Biochemist: The target is a DUF3718 domain-containing protein from Gammaproteobacteria, and the binder is a 91-residue minibinder.
Target sequence: MIKPIMGMMFLSATSVVNATEHDRMTRYCTAHADMTSTVFGLRKVEGVSLASFISQVEASGKNLNSNTRYFFTHAYNVPIKYSKKQVFDSAYELCFSSYDSLVAKK
Starting binder sequence: MSREEYIEELKEVLRKVFKILNEEDAEEEFVRLIEFGSEGMSDDELRIAAEYFKRELKKGTKESAREILMVLAVTFIGFWLDLIDRFGRRR

The predicted pose of the binder on its target:
């Protein structure tokens, strides 16, 4: 089995909102909402528990931070009958309303 | 082979997986996972992933297809998360 632990290099943004920061916030929250809806899709296809999914991600060498767990938990807490769009929209709203707190963490 | 070709190979793997499973709900989300997660991956990492999943796809069973989805999700979510977290750190 492959457990790719890979390097990643990008500079981060400040928490102060302006036109450029709004663009970064939009990209950040879109990415999280897309990821949350992907995890929701996995929940439906495989029937995999949240604990099992997190365990496998950590076994691959990733240490999930609290932000990630927050969004993964959201994907598993929404009603299973939600459409993909409903999951995306709710996760985006959650991200947007919490953005300063999410990006302030180390 | 170029990284764009490896990304297309991964998308083709995904397409075939959902065909084997006869399920249509999540394919678009997994395509997005590949697209965004790959931005956090080197060319070598993409090559290794594409080669691994193509090899696993040859088994052709629903069990192997579901395993591919899980390992793919774990792999690309990890890289996607690393990329996302950088947006919020410093400038």
């Amino acid at each position: 089995m492959i457990k790719p632990i890979m390097g990643m290099m990008f500079l981060s943004a400040t928490s102060v909102v302006n036109a450029t920061e709004h663009d970064r916030m939009t990209r950040y929250c879109t990415a999280h909402a897309d990821m949350t809806s992907t995890v929701f899709g996995l929940r439906k296809v495989e029937g995999v528990s949240l604990a099992s999914f997190i365990s496998q991600v950590e076994a691959s060498g990733k240490n999930l931070n609290s932000n990630t767990r927050y969004f993964f938990t959201h994907a598993y807490n929404v009603p299973i009958k939600y459409s993909k769009k409903q999951v995306f929209d709710s996760a985006y709203e959650l991200c947007f309303s919490s953005y300063d707190s999410l990006v302030a963490k180390k | 082979m170029s990284r764009e070709e490896y990304i297309e190979e991964l998308k083709e793997v995904l397409r075939k997986v959902f065909k084997i499973l006869n399920e249509e709900d999540a394919e678009e989300e997994f395509v997005r996972l590949i697209e965004f997660g790959s931005e956090g991956m080197s060319d070598d990492e993409l090559r290794i992933a594409a080669e691994y999943f193509k090899r696993e796809l040859k088994k052709g069973t629903k069990e192997s297809a579901r395993e591919i989805l899980m390992v793919l999700a774990v792999t690309f979510i990890g890289f996607w998360l690393d990329l996302i977290d950088r947006f919020g750190r410093r400038r």
Every structure here is a computed model, and every outcome is a predicted score for the interface, not a measured affinity. The first variant has tryptophan in place of Arg86, in the binder's helix 4. What does the change do?

Structural biologist: Predicted affinity is essentially unchanged, so the start remains the best design so far. Neither Arg86 nor Trp86 holds a steady contact with the target, which probably explains the small effect. The pose does shift: the binder's Leu69 gains the target's Leu42, while its Arg66 loses the target's Glu46.

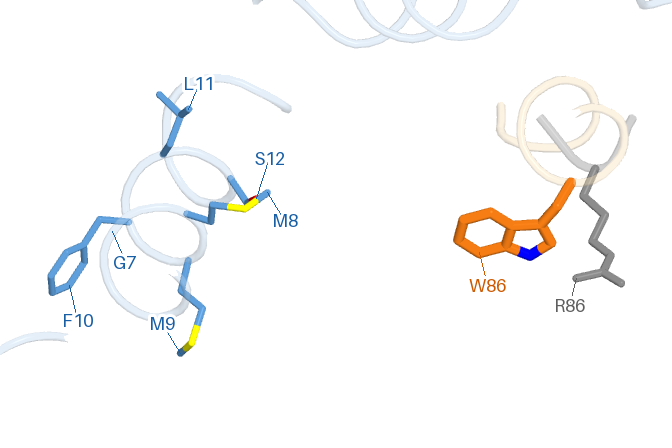
Tryptophan in place of Arg86, with the old side chain gray, the new one orange and target residues Gly7 to Ser12 blue. Only one of the repeated predictions is pictured each time, with dashes for its possible hydrogen bonds; a bond that most other predictions lack is treated as absent in the text.

Biochemist: Next is tyrosine in place of Met70, also in helix 4.

Structural biologist: Predicted affinity is lower, and the start stays in place. Met70 rests against the target's Val48, Phe53 and Gln56. Tyr70 keeps Val48 and Gln56 but exchanges Phe53 for Glu46. A likely reason is that the bulkier, more polar tyrosine suits this greasy spot less well than methionine.

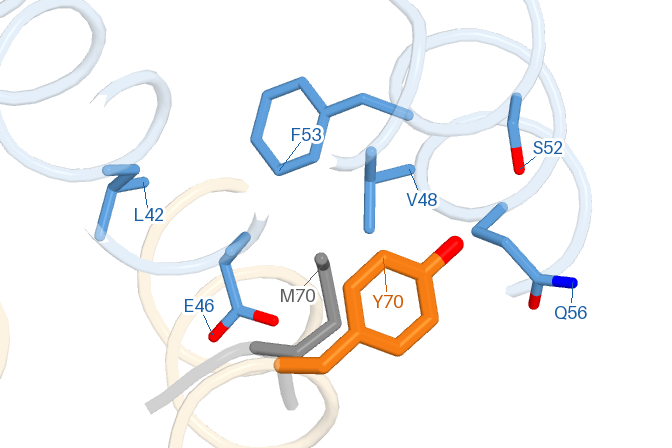
Tyrosine in place of Met70, near target residues Leu42, Glu46, Val48, Ser52, Phe53 and Gln56.

Biochemist: What about lysine in place of Ala26, in helix 2?

Structural biologist: This variant's predicted affinity is much higher, and it becomes the best design so far. Ala26 only grazes the target's Gly41 and Val45, whereas Lys26 lies against Lys44 and Val45. The longer side chain probably covers more of the target. The pose also shifts, and the binder's Glu23 now meets Val45 and hydrogen-bonds to the backbone of the target's Glu46, so the benefit may not come from Lys26's own contacts alone.

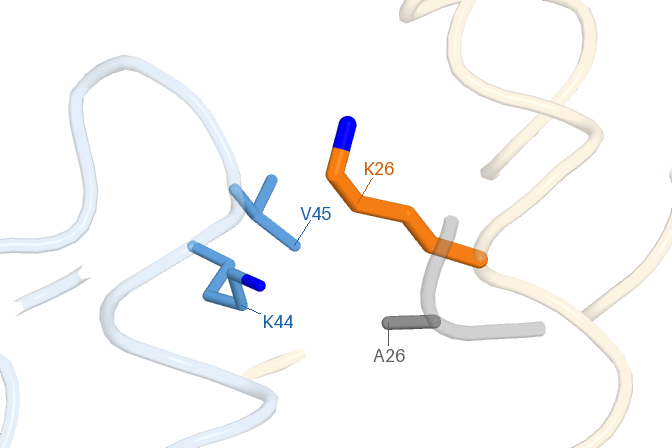
Lysine in place of Ala26, near target residues Lys44 and Val45, with the old binder laid onto the new pose.

Biochemist: With Lys26 kept, consider isoleucine in place of Leu81, in helix 4.

Structural biologist: Its predicted affinity is lower, so the Lys26 design stands. Leu81 touches the target's Met35 and Lys62; Ile81 touches Thr68 instead. The two side chains are equally greasy and nearly equal in size, so the difference in shape is the likelier cause. Arg66 and Glu23 of the binder also lose contacts around the target's Glu46, Gly47 and Val48.

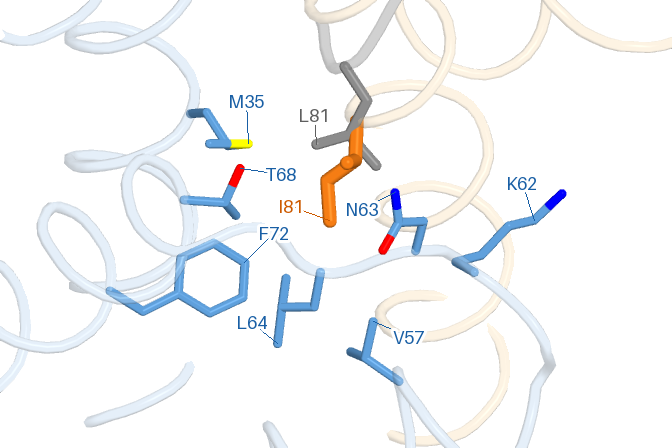
Isoleucine in place of Leu81, near target residues Met35, Val57, Lys62, Asn63, Leu64, Thr68 and Phe72.

Biochemist: Then arginine in place of Phe18, in helix 1.

Structural biologist: Predicted affinity is much lower, and the variant is dropped. Phe18 makes only slight contact with the target's Val45, while Arg18 forms a salt bridge with the target's Glu46. That new bridge evidently doesn't compensate, perhaps because a charge replaces a greasy aromatic ring. The pose shifts as well, and Glu23 loses both Val45 and its hydrogen bond to Glu46.

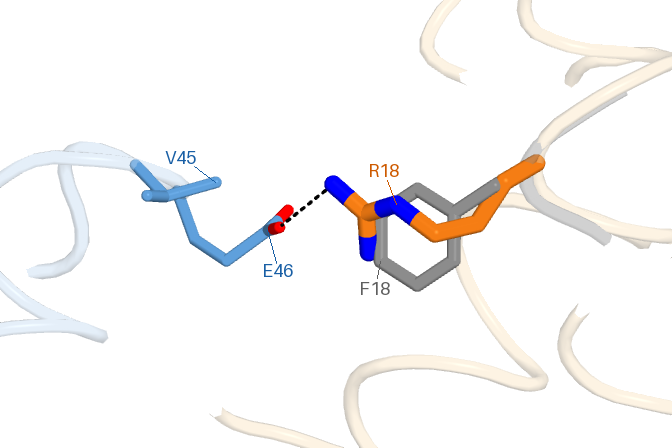
Arginine in place of Phe18, near target residues Val45 and Glu46, with the old binder laid onto the new pose.

Biochemist: In helix 2, what follows from arginine in place of Glu29?

Structural biologist: A much lower predicted affinity, so Glu29 stays. It forms a salt bridge with the target's Lys84. Arg29 gives that up and sits near the target's Lys44, where like charges should repel. Glu23's contacts with Val45 and Glu46 disappear too.

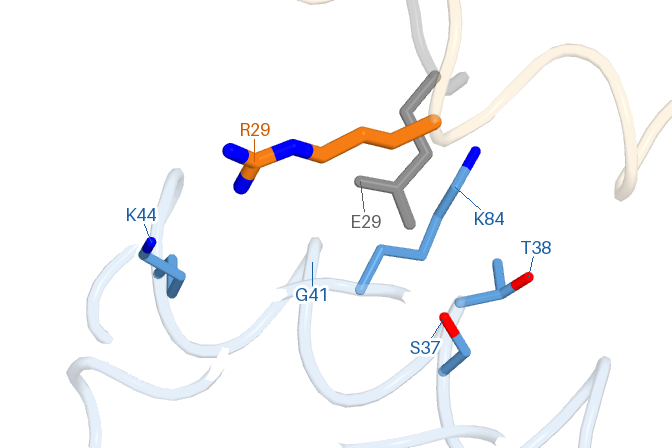
Arginine in place of Glu29, near target residues Ser37, Thr38, Gly41, Lys44 and Lys84.

Biochemist: The opposite swap, glutamate in place of Arg66, falls in helix 4.

Structural biologist: Here too predicted affinity is much lower, and the best design so far doesn't change. Arg66 lies against the target's Gly47 and Val48. Glu66 loses both and comes close to the target's Glu46, so repulsion between two acids is a probable cause.

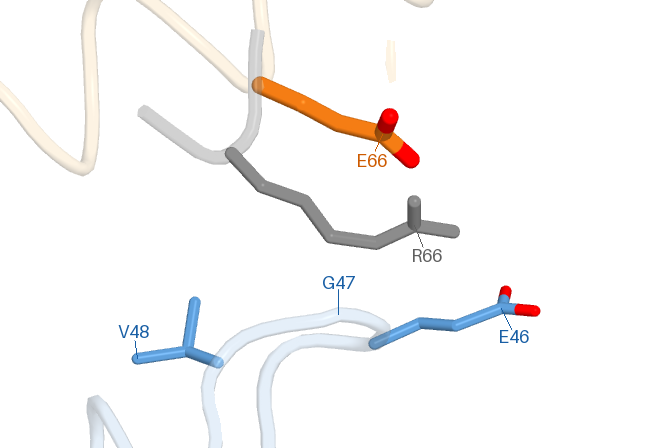
Glutamate in place of Arg66, near target residues Glu46, Gly47 and Val48.

Biochemist: Now two changes together: glutamate in place of Lys26 and valine in place of Ile77.

Structural biologist: The pair has much lower predicted affinity and isn't carried forward. Glu26 gains salt bridges with the target's Lys44 and Lys84 but gives up Val45, and Glu23 loses its contacts there as well. Val77 keeps the target's Met35 and adds Phe53. With such gains on paper, the contacts don't fully explain the drop, and the two changes can't be separated.

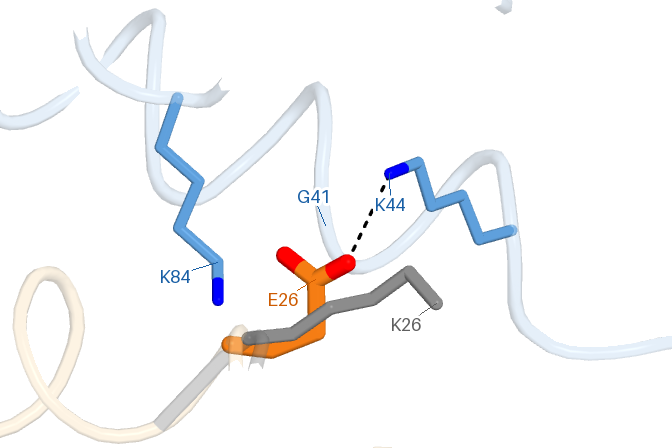
Glutamate in place of Lys26, near target residues Gly41, Lys44 and Lys84, with the old binder laid onto the new pose.

Biochemist: Another pair in helix 4: leucine in place of Ala73 and isoleucine in place of Leu83.

Structural biologist: Predicted affinity barely moves, so the Lys26 design remains the reference. Ala73 touches the target's Leu42, and Leu73 adds Val39 and Phe53. Ile83 keeps Leu83's contact with the target's Ala31. However, the binder's Ile84 loses Met35, which may offset part of the gain.

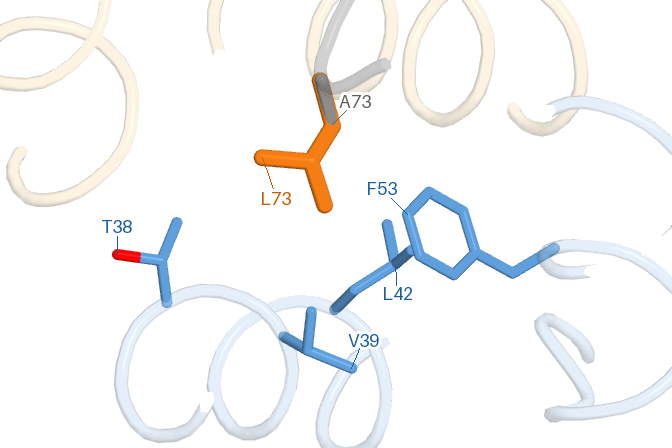
Leucine in place of Ala73, near target residues Thr38, Val39, Leu42 and Phe53.

Biochemist: What of aspartate in place of Gly78, in the same helix?

Structural biologist: Predicted affinity is much lower, and Gly78 is retained. The glycine has no steady target contact, while Asp78 forms a salt bridge with the target's Lys62. The new bridge makes the result surprising. Lys26 loses Val45 and Leu83 loses Ala31, but these losses don't clearly account for so large a fall.

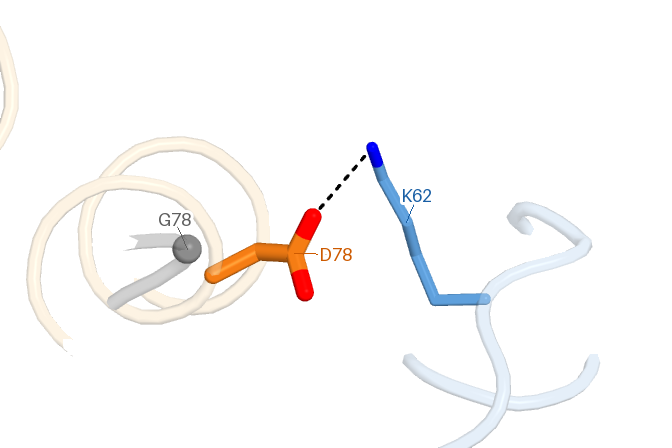
Aspartate in place of Gly78, near target residue Lys62, with the old binder laid onto the new pose.

Biochemist: Two more helix 4 changes come together: valine in place of Ala73 and methionine in place of Ile77.

Structural biologist: Predicted affinity is higher, and this becomes the best design so far, carrying Lys26, Val73 and Met77. Val73 keeps the target's Leu42 and adds Phe53. Met77 keeps Met35 and adds Thr38 and Phe72. Larger greasy side chains probably fill this surface better, though the share owed to each change is unknown.

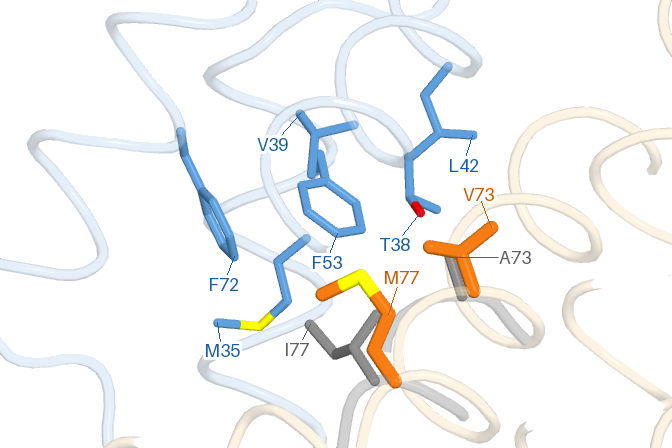
Methionine in place of Ile77 and valine in place of Ala73, near target residues Met35, Thr38, Val39, Leu42, Phe53 and Phe72.

Biochemist: On that design, try glutamate in place of Arg47, in helix 3, with isoleucine in place of Phe87, in helix 4.

Structural biologist: No real difference in predicted affinity, so neither change is kept. Position 47 has no steady target contact with either residue. Phe87 lies against the target's Arg24 and Arg27, and Ile87 moves to Tyr28. Backbone hydrogen bonds from Arg86 and Arg89 to the target's Arg24 are lost, apparently at little cost.

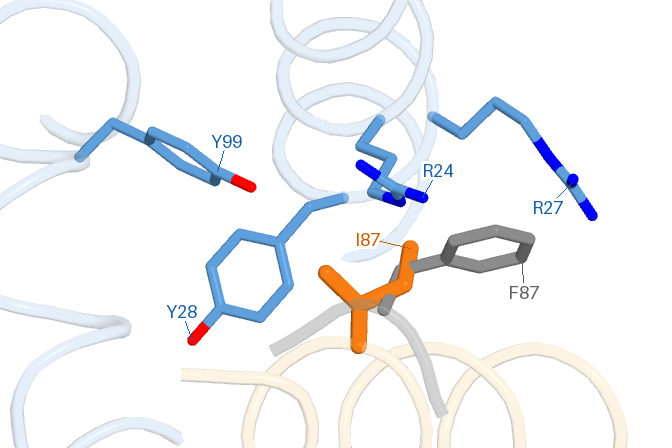
Isoleucine in place of Phe87, near target residues Arg24, Arg27, Tyr28 and Tyr99.

Biochemist: And leucine in place of Glu23, in the loop before helix 2?

Structural biologist: Predicted affinity is about the same, and Glu23 stays. Both residues touch the target's Val45. Leu23 gives up the hydrogen bond to Glu46's backbone but also removes an acid from beside that acidic residue, and the two effects may cancel.

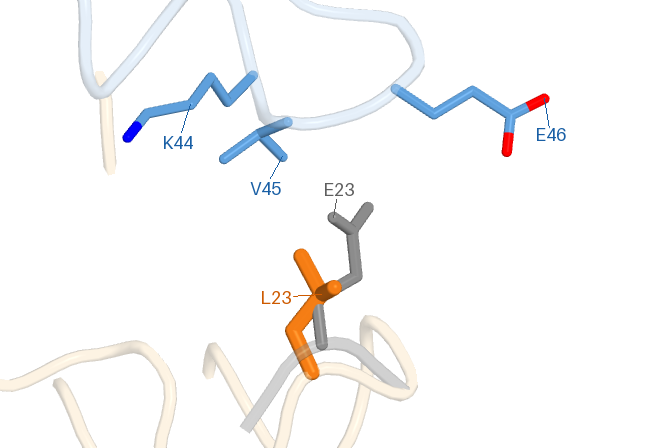
Leucine in place of Glu23, near target residues Lys44, Val45 and Glu46.

Biochemist: Isoleucine in place of Phe87 returns, this time with serine in place of Val74.

Structural biologist: Again predicted affinity hardly changes, and the best design so far holds. Val74 touches the target's Phe53, Gln56 and Val57, while the smaller, polar Ser74 keeps only Val57. Ile87 contacts Arg27 and Tyr28. Why the lost contacts cost so little isn't clear from the model.

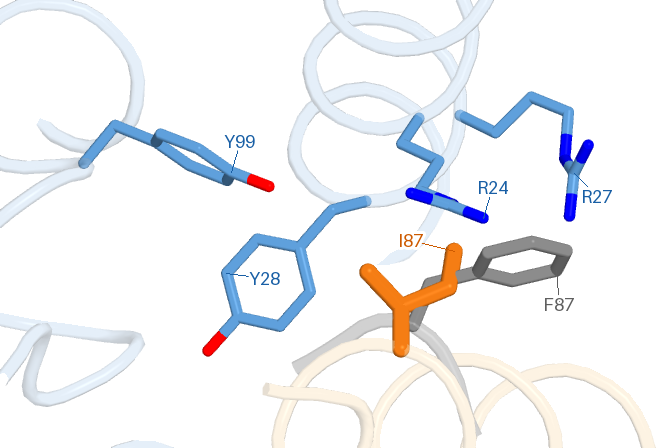
Isoleucine in place of Phe87, near target residues Arg24, Arg27, Tyr28 and Tyr99.

Biochemist: Glutamate in place of Asp85, in helix 4, is a gentler change.

Structural biologist: It leaves predicted affinity level, so Asp85 remains. Asp85 has no steady target contact, and Glu85 just reaches the target's Asn65. The charge is the same, and so little contact probably matters little.

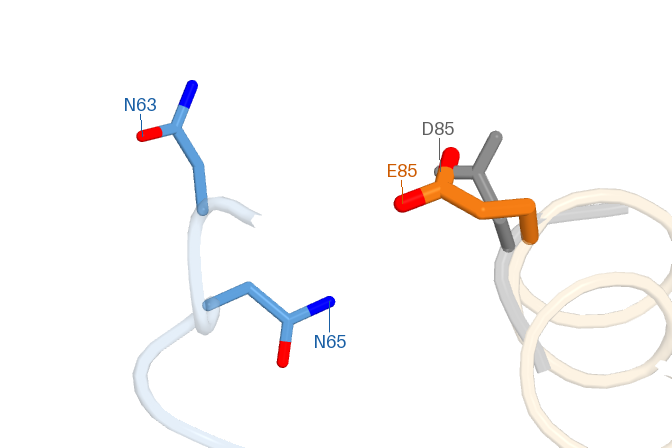
Glutamate in place of Asp85, near target residues Asn63 and Asn65.

Biochemist: Last, alanine in place of Gly78 together with glutamate in place of Arg90, in the C-terminal loop.

Structural biologist: Predicted affinity is much lower, and the pair is rejected. Ala78, like Gly78, only brushes the target's Lys62. Arg90 lies against the target's Val103 and Ala104, and Glu90 loses both. The pose shifts, and Phe18 and Glu23 lose Val45. The fall can't be assigned to either change.

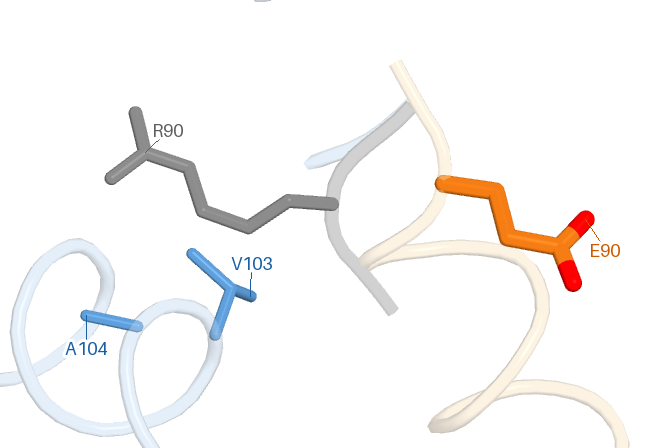
Glutamate in place of Arg90, near target residues Val103 and Ala104.

Biochemist: Which design finishes best?

Structural biologist: The one with Lys26, Val73 and Met77. Its predicted affinity is much higher than the start's, and its modelled interface is a confident one.
Final binder sequence: MSREEYIEELKEVLRKVFKILNEEDKEEEFVRLIEFGSEGMSDDELRIAAEYFKRELKKGTKESAREILMVLVVTFMGFWLDLIDRFGRRR

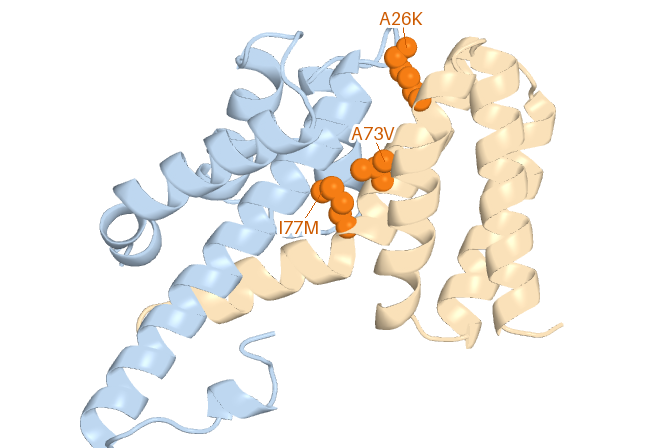
The whole final complex, target pale blue and binder pale orange, with the side chains that differ from the start as orange spheres.

Biochemist: So what does this target want from a binder?

Structural biologist: The predictions favor a greasy face on helix 4. Met70, Val73, Met77 and Leu81 serve it well against the target's Met35, Leu42 and Phe53; tyrosine at 70 and isoleucine at 81 look worse. Around it, charge should complement the target: an acid at 29 facing Lys44 and Lys84, and a base at 66 beside Glu46. Reversing either is predicted to be costly. Lysine suits position 26, and an aromatic suits 18 better than arginine does.

A new salt bridge is no guarantee, as Arg18 and Asp78 show. Gly78 is best left alone, though the evidence against alanine is clouded by the change at Arg90, as is the case for keeping that arginine. Positions 23, 85 and 86 tolerate the single changes tried, and 74 and 87 seem tolerant in pairs.